# A minibinder for the bacterial toxin HigB

The target is a HigB family toxin from a bacterial type II toxin-antitoxin system, and the binder is a helical protein of 90 residues.

Target sequence: MRVISRKRLKEFWETHPNAETSLLLWYQRSCDAEWQSLVDLRKVFPSADLVGNFTVFNIGGNNYRLITFIDYEYQIVFVRCVLTHAEYDKENWKNDDWFENS

Starting binder: SNLSDEEIVEAAFELEGFEDEELRKMIIDPAIKVKKKYGVSSEKFAKVSADAVSYFAYADDEMLESIKKEPKEGEEFILRVFEVSALNIN

A model of the two together, with the target as the first chain:
């Protein structure tokens, strides 16, 4: 799939160096993949979770969360943000304009 | 309140620090097509444009060059990025 963008991942690991290897592995696997659904994706990332319209990945075990929107039709993964576990638990990422209102 | 659609997109380029002149020219028409297709207000279009342009501002050089190298496919990709932003911004 086309992942946009790698630079957002790089900016995160520049301030969180322990995330670099895991984010690069996630990036490579996602670029090489042609997932058609969350079911396909979970074969590679079993802990991936759908929260509203976002697909959330565990990075570096439970240390980080990668927040994405996935366009399966056009094969695009939109990186919204990368968070520490503590930042994820605060739920401020739900204020993202793309996040489903409910 | 009197910015043209093109001026709104240009403001997004300035806001995001996106300086690639060839791609800035390629982005304008697809962006305006999305605004028209989905009936997006000028206020929402400013948000959509800033959000969508950020993906190009954060793209690596290889991705930017691939867009320019295949202009038809590049324009379709640009259109889809704006479309996804327009559909997902409330």
């Amino acid at each position: 799939m086309r992942v946009i963008s790698r630079k957002r991942l790089k900016e995160f690991w520049e301030t969180h160096p322990n995330a670099e290897t895991s984010l690069l592995l996630w990036y490579q696997r996602s670029c090489d993949a042609e997932w058609q659904s969350l079911v396909d994706l979970r074969k590679v990332f079993p802990s991936a979770d759908l929260v509203g319209n976002f697909t959330v990945f565990n990075i570096g075990g439970n240390n980080y969360r990668l927040i994405t929107f996935i366009d399966y039709e056009y094969q695009i993964v939109f990186v919204r943000c990368v968070l520490t576990h503590a930042e994820y638990d605060k739920e401020n990422w739900k204020n993202d304009d793309w996040f489903e209102n409910s | 309140s009197n910015l043209s659609d093109e001026e709104i997109v240009e403001a997004a380029f300035e806001l995001e620090g996106f300086e690639d002149e060839e791609l800035r020219k390629m982005i304008i028409d697809p962006a305006i097509k999305v605004k028209k297709k989905y009936g997006v207000s000028s206020e929402k279009f400013a948000k959509v444009s800033a959000d969508a342009v950020s993906y190009f501002a954060y793209a690596d050089d290889e991705m930017l060059e691939s867009i320019k190298k295949e202009p038809k496919e590049g324009e379709e990709f640009i259109l889809r990025v704006f479309e996804v932003s327009a559909l997902n911004i409330n």

The site on the target centres on a hydrophobic patch formed by Ile4, Phe69, Ile76 and Phe78 in the strands and Trp98 in a loop. Charged residues border it, including Asp71, Arg80 and a helix bearing Arg6, Lys7, Arg8 and Glu11. The binder covers this surface mainly with helices 3 and 5.

All structures and outcomes here are computed, and nothing has been measured at the bench. Each mutant is made from the best design so far, the baseline, and compared with it.

1. When Asn88His is introduced into the starting binder, predicted binding improves. Near the end of helix 5, both side chains hydrogen-bond to target Asn53 and lie against Phe69 and Trp98, but a flat imidazole may suit those aromatic neighbours better. Elsewhere, target Ser5 switches its hydrogen bond from the backbone of binder Tyr58 to that of Tyr55, and the Tyr58 backbone pairs with that of target Lys7. This mutant becomes the baseline.

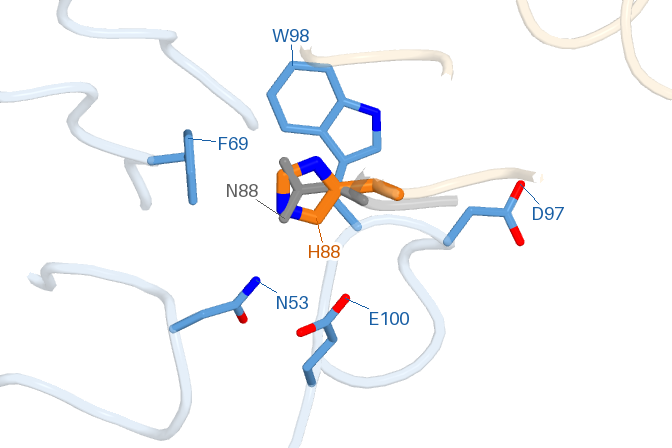
Asn88His, with the old side chain gray, the new one orange and target residues, including Asn53, Phe69 and Trp98, blue. In every panel, a dashed line is a polar contact in that particular model; the description keeps to bonds found in a majority of the models.

2. Val81Met is predicted to be strongly unfavorable for binding. From helix 5, valine touches target Phe78, and the longer methionine also reaches Ile4. However, the backbone hydrogen bonds to target Ser5 and Lys7 revert to their starting arrangement, and binder Tyr55 loses its bond to the target Val79 backbone. The extra bulk may nudge helix 3 out of place. Valine stays.

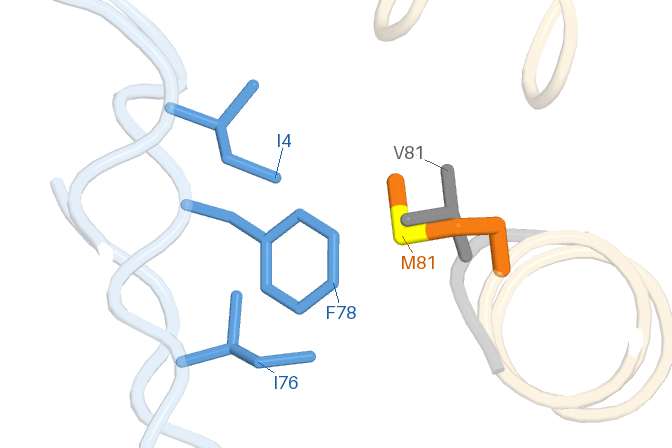
Val81Met beside target Ile4, Ile76 and Phe78.

3. Introduce Tyr58His with Glu70Ala and what you get is an improvement in modelled binding. On helix 3, histidine keeps tyrosine's contacts with target Lys7 and Arg8, and hydrogen-bonds to Glu11 where tyrosine only rested against it. Binder position 70, in a loop, has no lasting contact either way. The new polar partner for Glu11 is an attractive explanation, but neither change is tested alone. Both are carried forward.

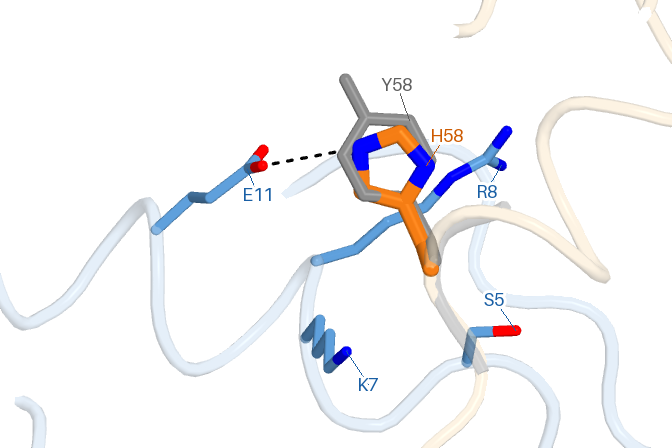
Tyr58His with target Ser5, Lys7, Arg8 and Glu11.

4. With Phe77Trp and Val84Phe, computed binding weakens sharply. Both sit on helix 5, where Phe77 covers target Arg2, Ile4 and Ile76, and Val84 nestles among Phe69, Phe78 and Trp98. The mutant cannot be placed reliably on the target, so its contacts are unknown. Two enlargements may overfill a close-fitting surface, and neither is kept.

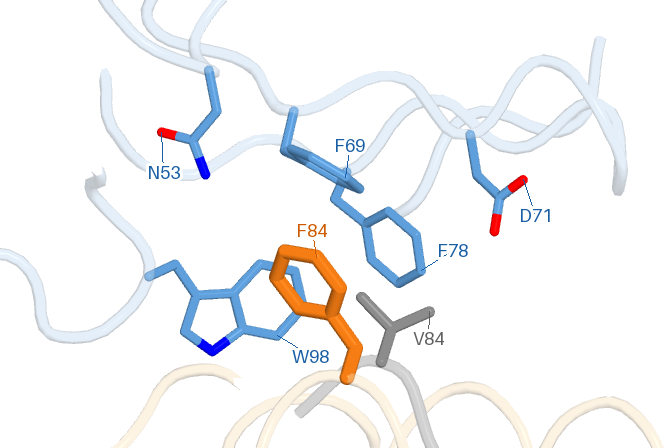
Val84Phe near target Phe69, Phe78 and Trp98.

5. With Lys47Met and Met63Trp in place, the binder is expected to bind much less well. Methionine at 47, on helix 3, cannot keep lysine's salt bridge to target Asp97. Tryptophan at 63, on helix 4, meets the same target Arg2 and Ile4 as before, while the backbone bonds to Ser5 and Lys7 revert again. Lost charge, added bulk or both could be responsible. The baseline stands.

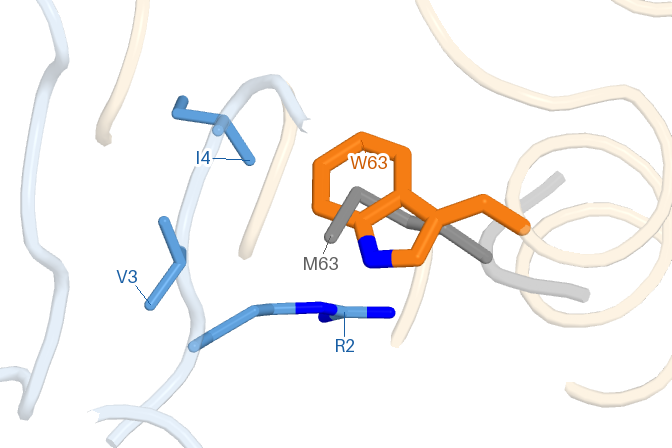
Met63Trp alongside target Arg2, Val3 and Ile4.

6. Under His58Trp and Val81Ile, predicted binding is far worse. Tryptophan still lies against the target helix, but loses the hydrogen bond to Glu11 and the backbone pairing with Lys7. Isoleucine touches target Ile4 as well as Phe78. Larger hydrophobic side chains apparently do not make up for the polar contacts surrendered, and both changes are dropped.

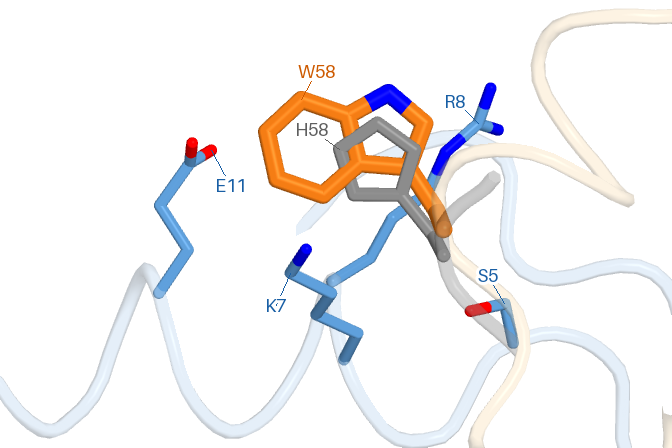
His58Trp with target Ser5, Lys7, Arg8 and Glu11.

7. When Met63Ile and Arg80Asn enter the baseline, modelled binding declines steeply. The binder's Arg80, on helix 5, normally forms a salt bridge with target Asp71 and lies along Tyr74 and Ile76. A short, neutral asparagine is unlikely to replace that, and branched isoleucine may fit less easily against target Arg2 and Ile4. No trustworthy complex emerges to check either idea, and the pair is discarded.

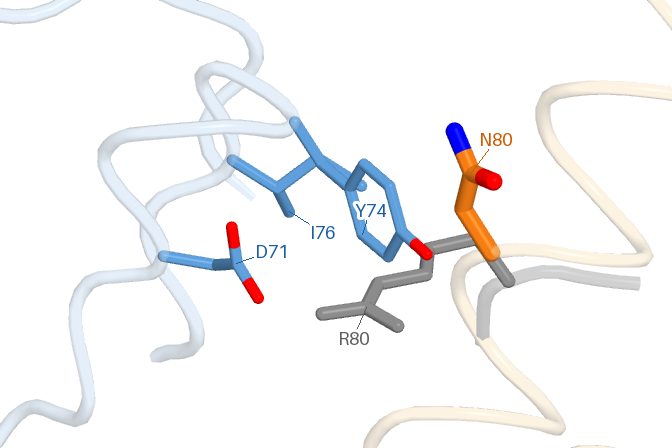
Binder Arg80Asn near target Asp71, Tyr74 and Ile76.

8. Tyr55Phe with Phe77Ile is computed to be highly unfavorable for binding. On helix 3, Tyr55 hydrogen-bonds to target Arg8, Arg80 and the Val79 backbone. Phenylalanine retains the ring contacts with target Ile4, Phe78 and Trp98 but, lacking the hydroxyl, makes none of those bonds. Isoleucine at 77 keeps target Arg2 and loses Ile4 and Ile76. Either loss could matter, and both original residues stay.

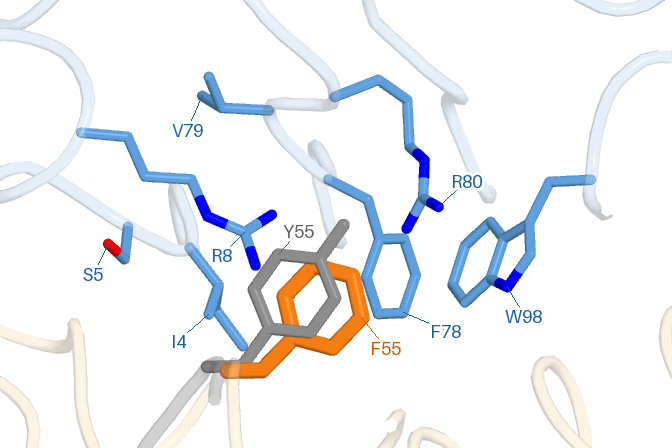
Tyr55Phe among target Ile4, Arg8, Phe78, Val79, Arg80 and Trp98.

9. Introduce His58Asn with Met63Tyr and you get a large decline in predicted binding. Asparagine, although polar, only touches target Lys7, giving up Arg8, the Glu11 hydrogen bond and the backbone pairing. Tyrosine at 63 holds target Ile4 but loses Arg2. Polarity alone seems insufficient to reproduce histidine's contacts, though the two changes cannot be separated. Neither is retained.

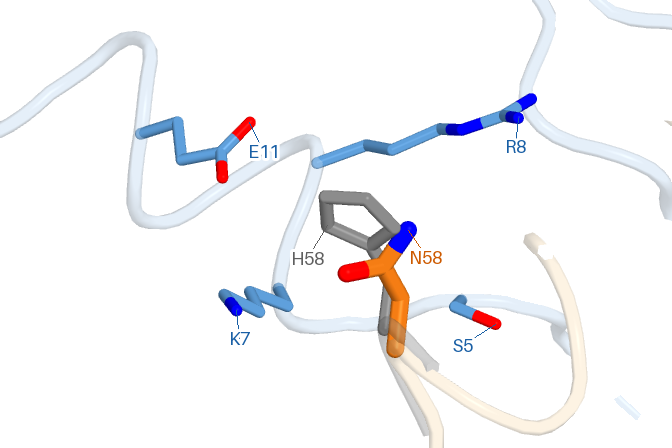
His58Asn beside target Ser5, Lys7, Arg8 and Glu11.

10. With Tyr55Pro and Ile89Val, modelled binding weakens greatly. Of tyrosine's partners, proline keeps only target Ile4, and nearby binder Asp51 loses both its salt bridge to target Arg80 and its hold on Trp98. Binder position 89, at the end of helix 5, merely grazes the target before and after. The contacts therefore point toward the proline, without isolating it. The baseline is unchanged.

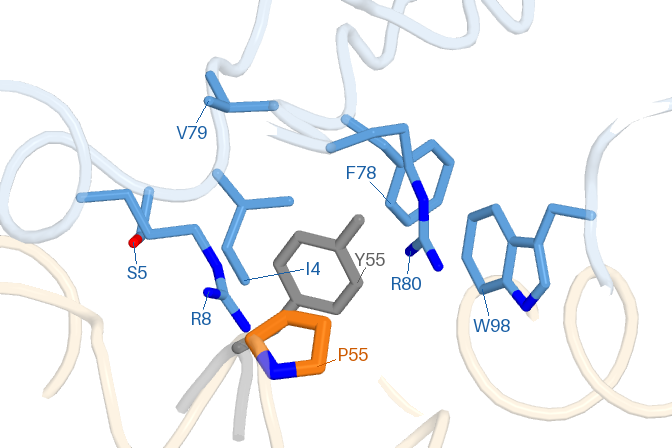
Tyr55Pro with target Ile4, Arg8, Phe78, Arg80 and Trp98.

11. With Asp60Ala in place, the binder is expected to bind better. In the loop after helix 3, aspartate only brushes target Arg6, Lys7 and Tyr27. Alanine settles against Arg6, and the neighbouring binder Asp61 gains a salt bridge to target Lys7. Removing an acid beside basic residues may help because the smaller side chain lets the loop present a better-placed one. Ala60 joins the baseline.

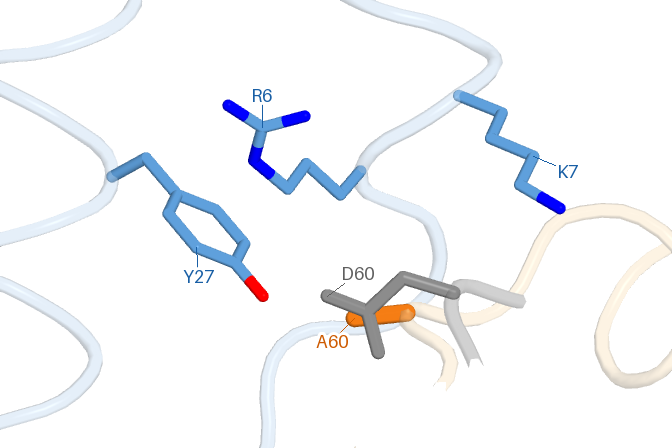
Asp60Ala near target Arg6, Lys7 and Tyr27.

12. Under Ala59His, computed binding is much worse. This loop alanine lightly touches target Ser5 and Lys7, whereas histidine skims Tyr27. The larger differences lie along helix 3, where binder Asp51 loses its salt bridge to target Arg80 and its packing with Trp98, and Tyr55 its backbone bond to target Ser5. The bulkier residue probably shifts how the helix sits. Alanine stays.

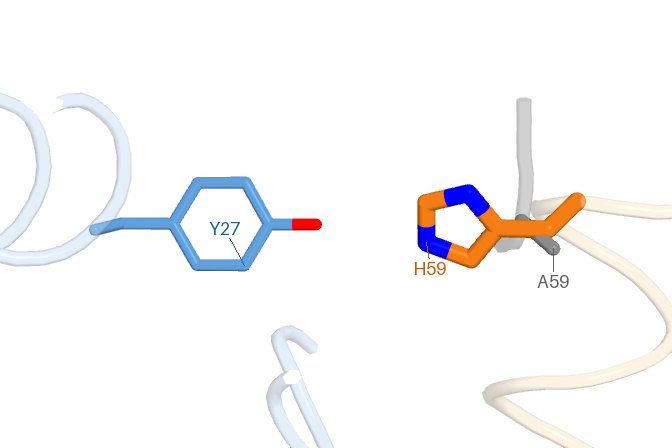
Ala59His near target Tyr27, with the old binder laid onto the new pose.

13. When Tyr55Pro is introduced alone, predicted binding falls sharply. Again proline touches only target Ile4, and now binder His58 loses target Arg8 and Glu11, while binder Asp61 loses its salt bridge. This change is thus sufficient for a large decline, presumably because it removes the ring and hydroxyl and also strains helix 3. It is not kept.

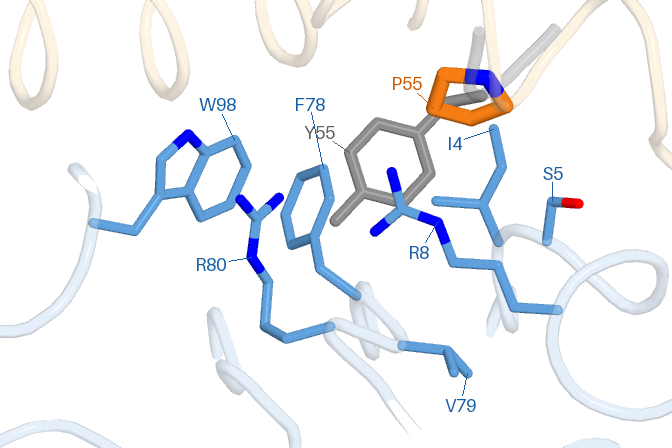
Tyr55Pro among target Ile4, Ser5, Arg8, Phe78 and Val79.

14. Tyr55His with Arg80Lys is strongly unfavorable for modelled binding. Histidine keeps target Ile4, Phe78 and Arg80, but bonds to the backbone of Ile4 in place of Val79 and loses Arg8 and Trp98. Lysine at binder position 80 preserves the charge yet loses target Asp71 and Ile76, retaining only Tyr74. Both replacements may lack the necessary reach. New contacts from binder Glu83 and Val84 to target Tyr74 do not compensate, and the baseline stands.

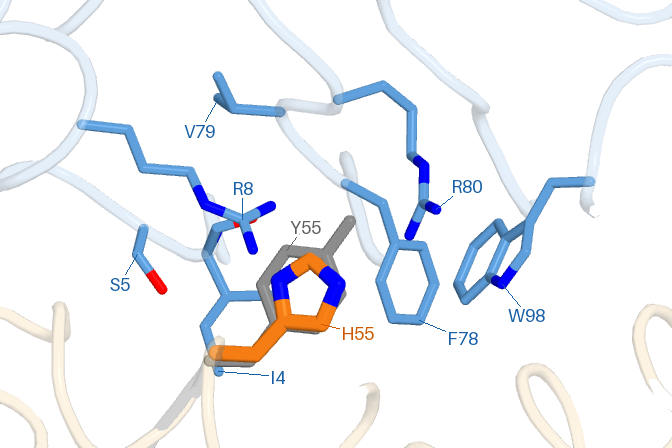
Tyr55His with target Ile4, Phe78, Val79, Arg80 and Trp98.

15. Introduce Leu87His with His88Ile and the result is a steep drop in computed binding. On helix 5, position 87 goes from a glancing contact with target Ser102 to nothing persistent. Isoleucine at 88 still meets target Phe69 and Trp98, but its side chain cannot hydrogen-bond to Asn53. That suggests packing alone is insufficient here, although His87 may contribute. Both changes are set aside.

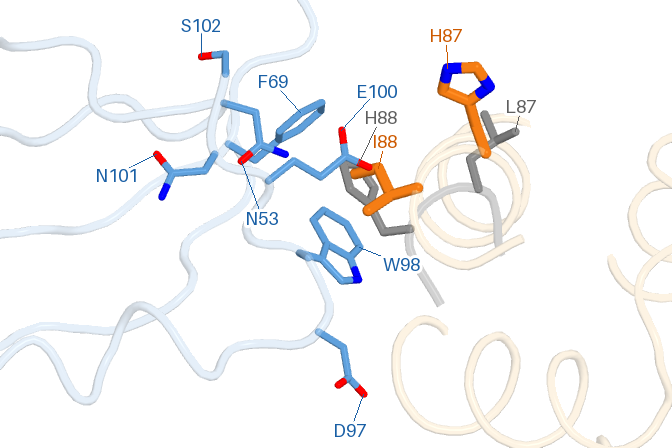
His88Ile and Leu87His near target Asn53, Phe69, Trp98 and Ser102.

16. With Ala59Ile and Phe77Met, predicted binding weakens severely. The complex is too uncertain for new contacts to be read. Isoleucine may crowd the loop near target Ser5 and Lys7, while methionine removes the flat ring that covers target Arg2, Ile4 and Ile76. Both ideas fit the earlier changes at these positions, but remain inferences. Neither change is carried forward.

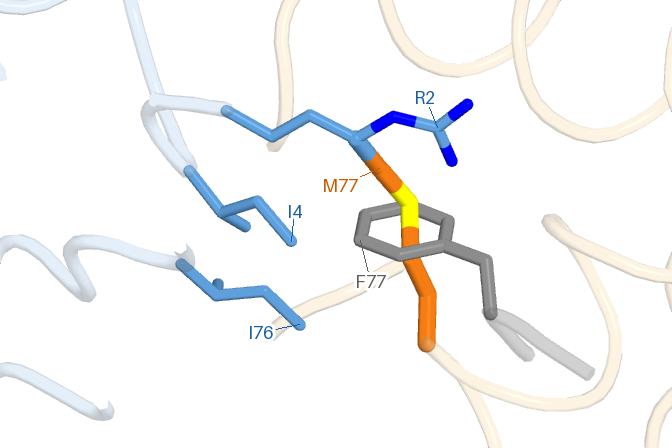
Phe77Met beside target Arg2, Ile4 and Ile76.

17. With Tyr55Arg in place, the binder is expected to bind far less well. Arginine hydrogen-bonds to the target backbone at Ile4 and Val79 and still touches Phe78, but it loses Trp98 and brings a positive charge close to target Arg8 and Arg80. Binder His58 also loses its contacts with target Arg8 and Glu11. Repulsion probably compounds the loss of the aromatic ring, and tyrosine stays.

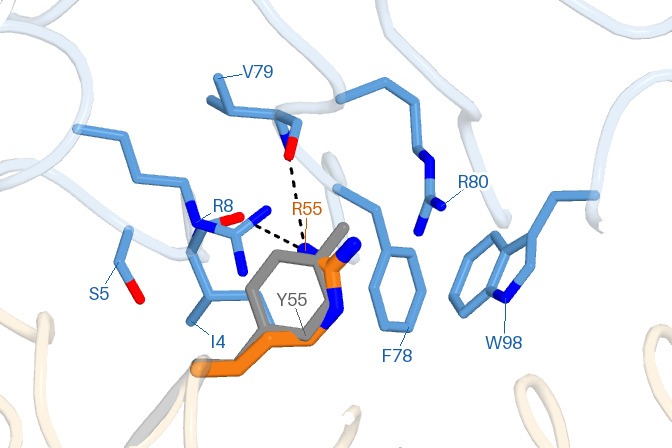
Tyr55Arg among target Ile4, Arg8, Val79, Arg80 and Trp98.

The best design overall is mutant 11, which carries Tyr58His, Asp60Ala, Glu70Ala and Asn88His. Its predicted binding is far better than that of the starting binder, and its interface is modelled with confidence.

Final binder: SNLSDEEIVEAAFELEGFEDEELRKMIIDPAIKVKKKYGVSSEKFAKVSADAVSYFAHAADEMLESIKKAPKEGEEFILRVFEVSALHIN

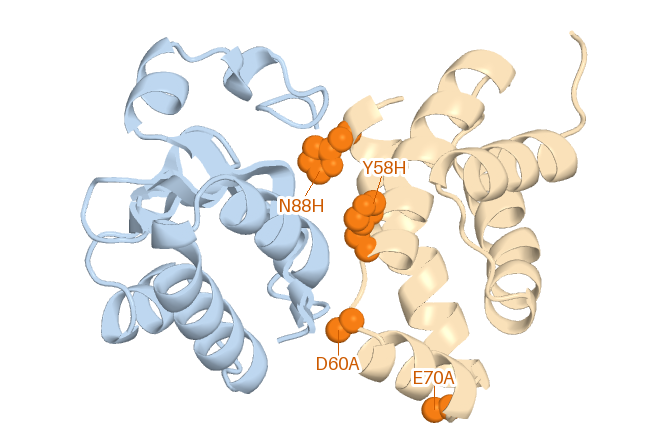
The whole final complex, with the target pale blue, the binder pale orange and side chains that differ from the start as orange spheres.

Against this target, the predictions favor a closely fitted hydrophobic centre with well-placed polar groups around it. Tyrosine at binder position 55 supplies both, laying its ring on target Ile4, Phe78 and Trp98 while hydrogen-bonding to Arg8, Arg80 and the Val79 backbone. Binder Met63, Phe77, Val81 and Val84 complete the centre, with a flexible chain at 63, a phenyl ring at 77 and small branched residues at 81 and 84. Of these four, only position 81 is tested alone.

At the edges, the predictions favor histidines at binder positions 58 and 88, whose compact rings can both pack and hydrogen-bond, to target Glu11 and Asn53 respectively. They also favor alanines at loop positions 59 and 60. The best design pairs binder Lys47, Asp51, Asp61 and Arg80 with target Asp97, Arg80, Lys7 and Asp71, in that order. The changes to avoid, on these predictions, are extra bulk in the centre or at position 59, replacements that give up these hydrogen bonds and salt bridges, and proline or a positive charge at position 55.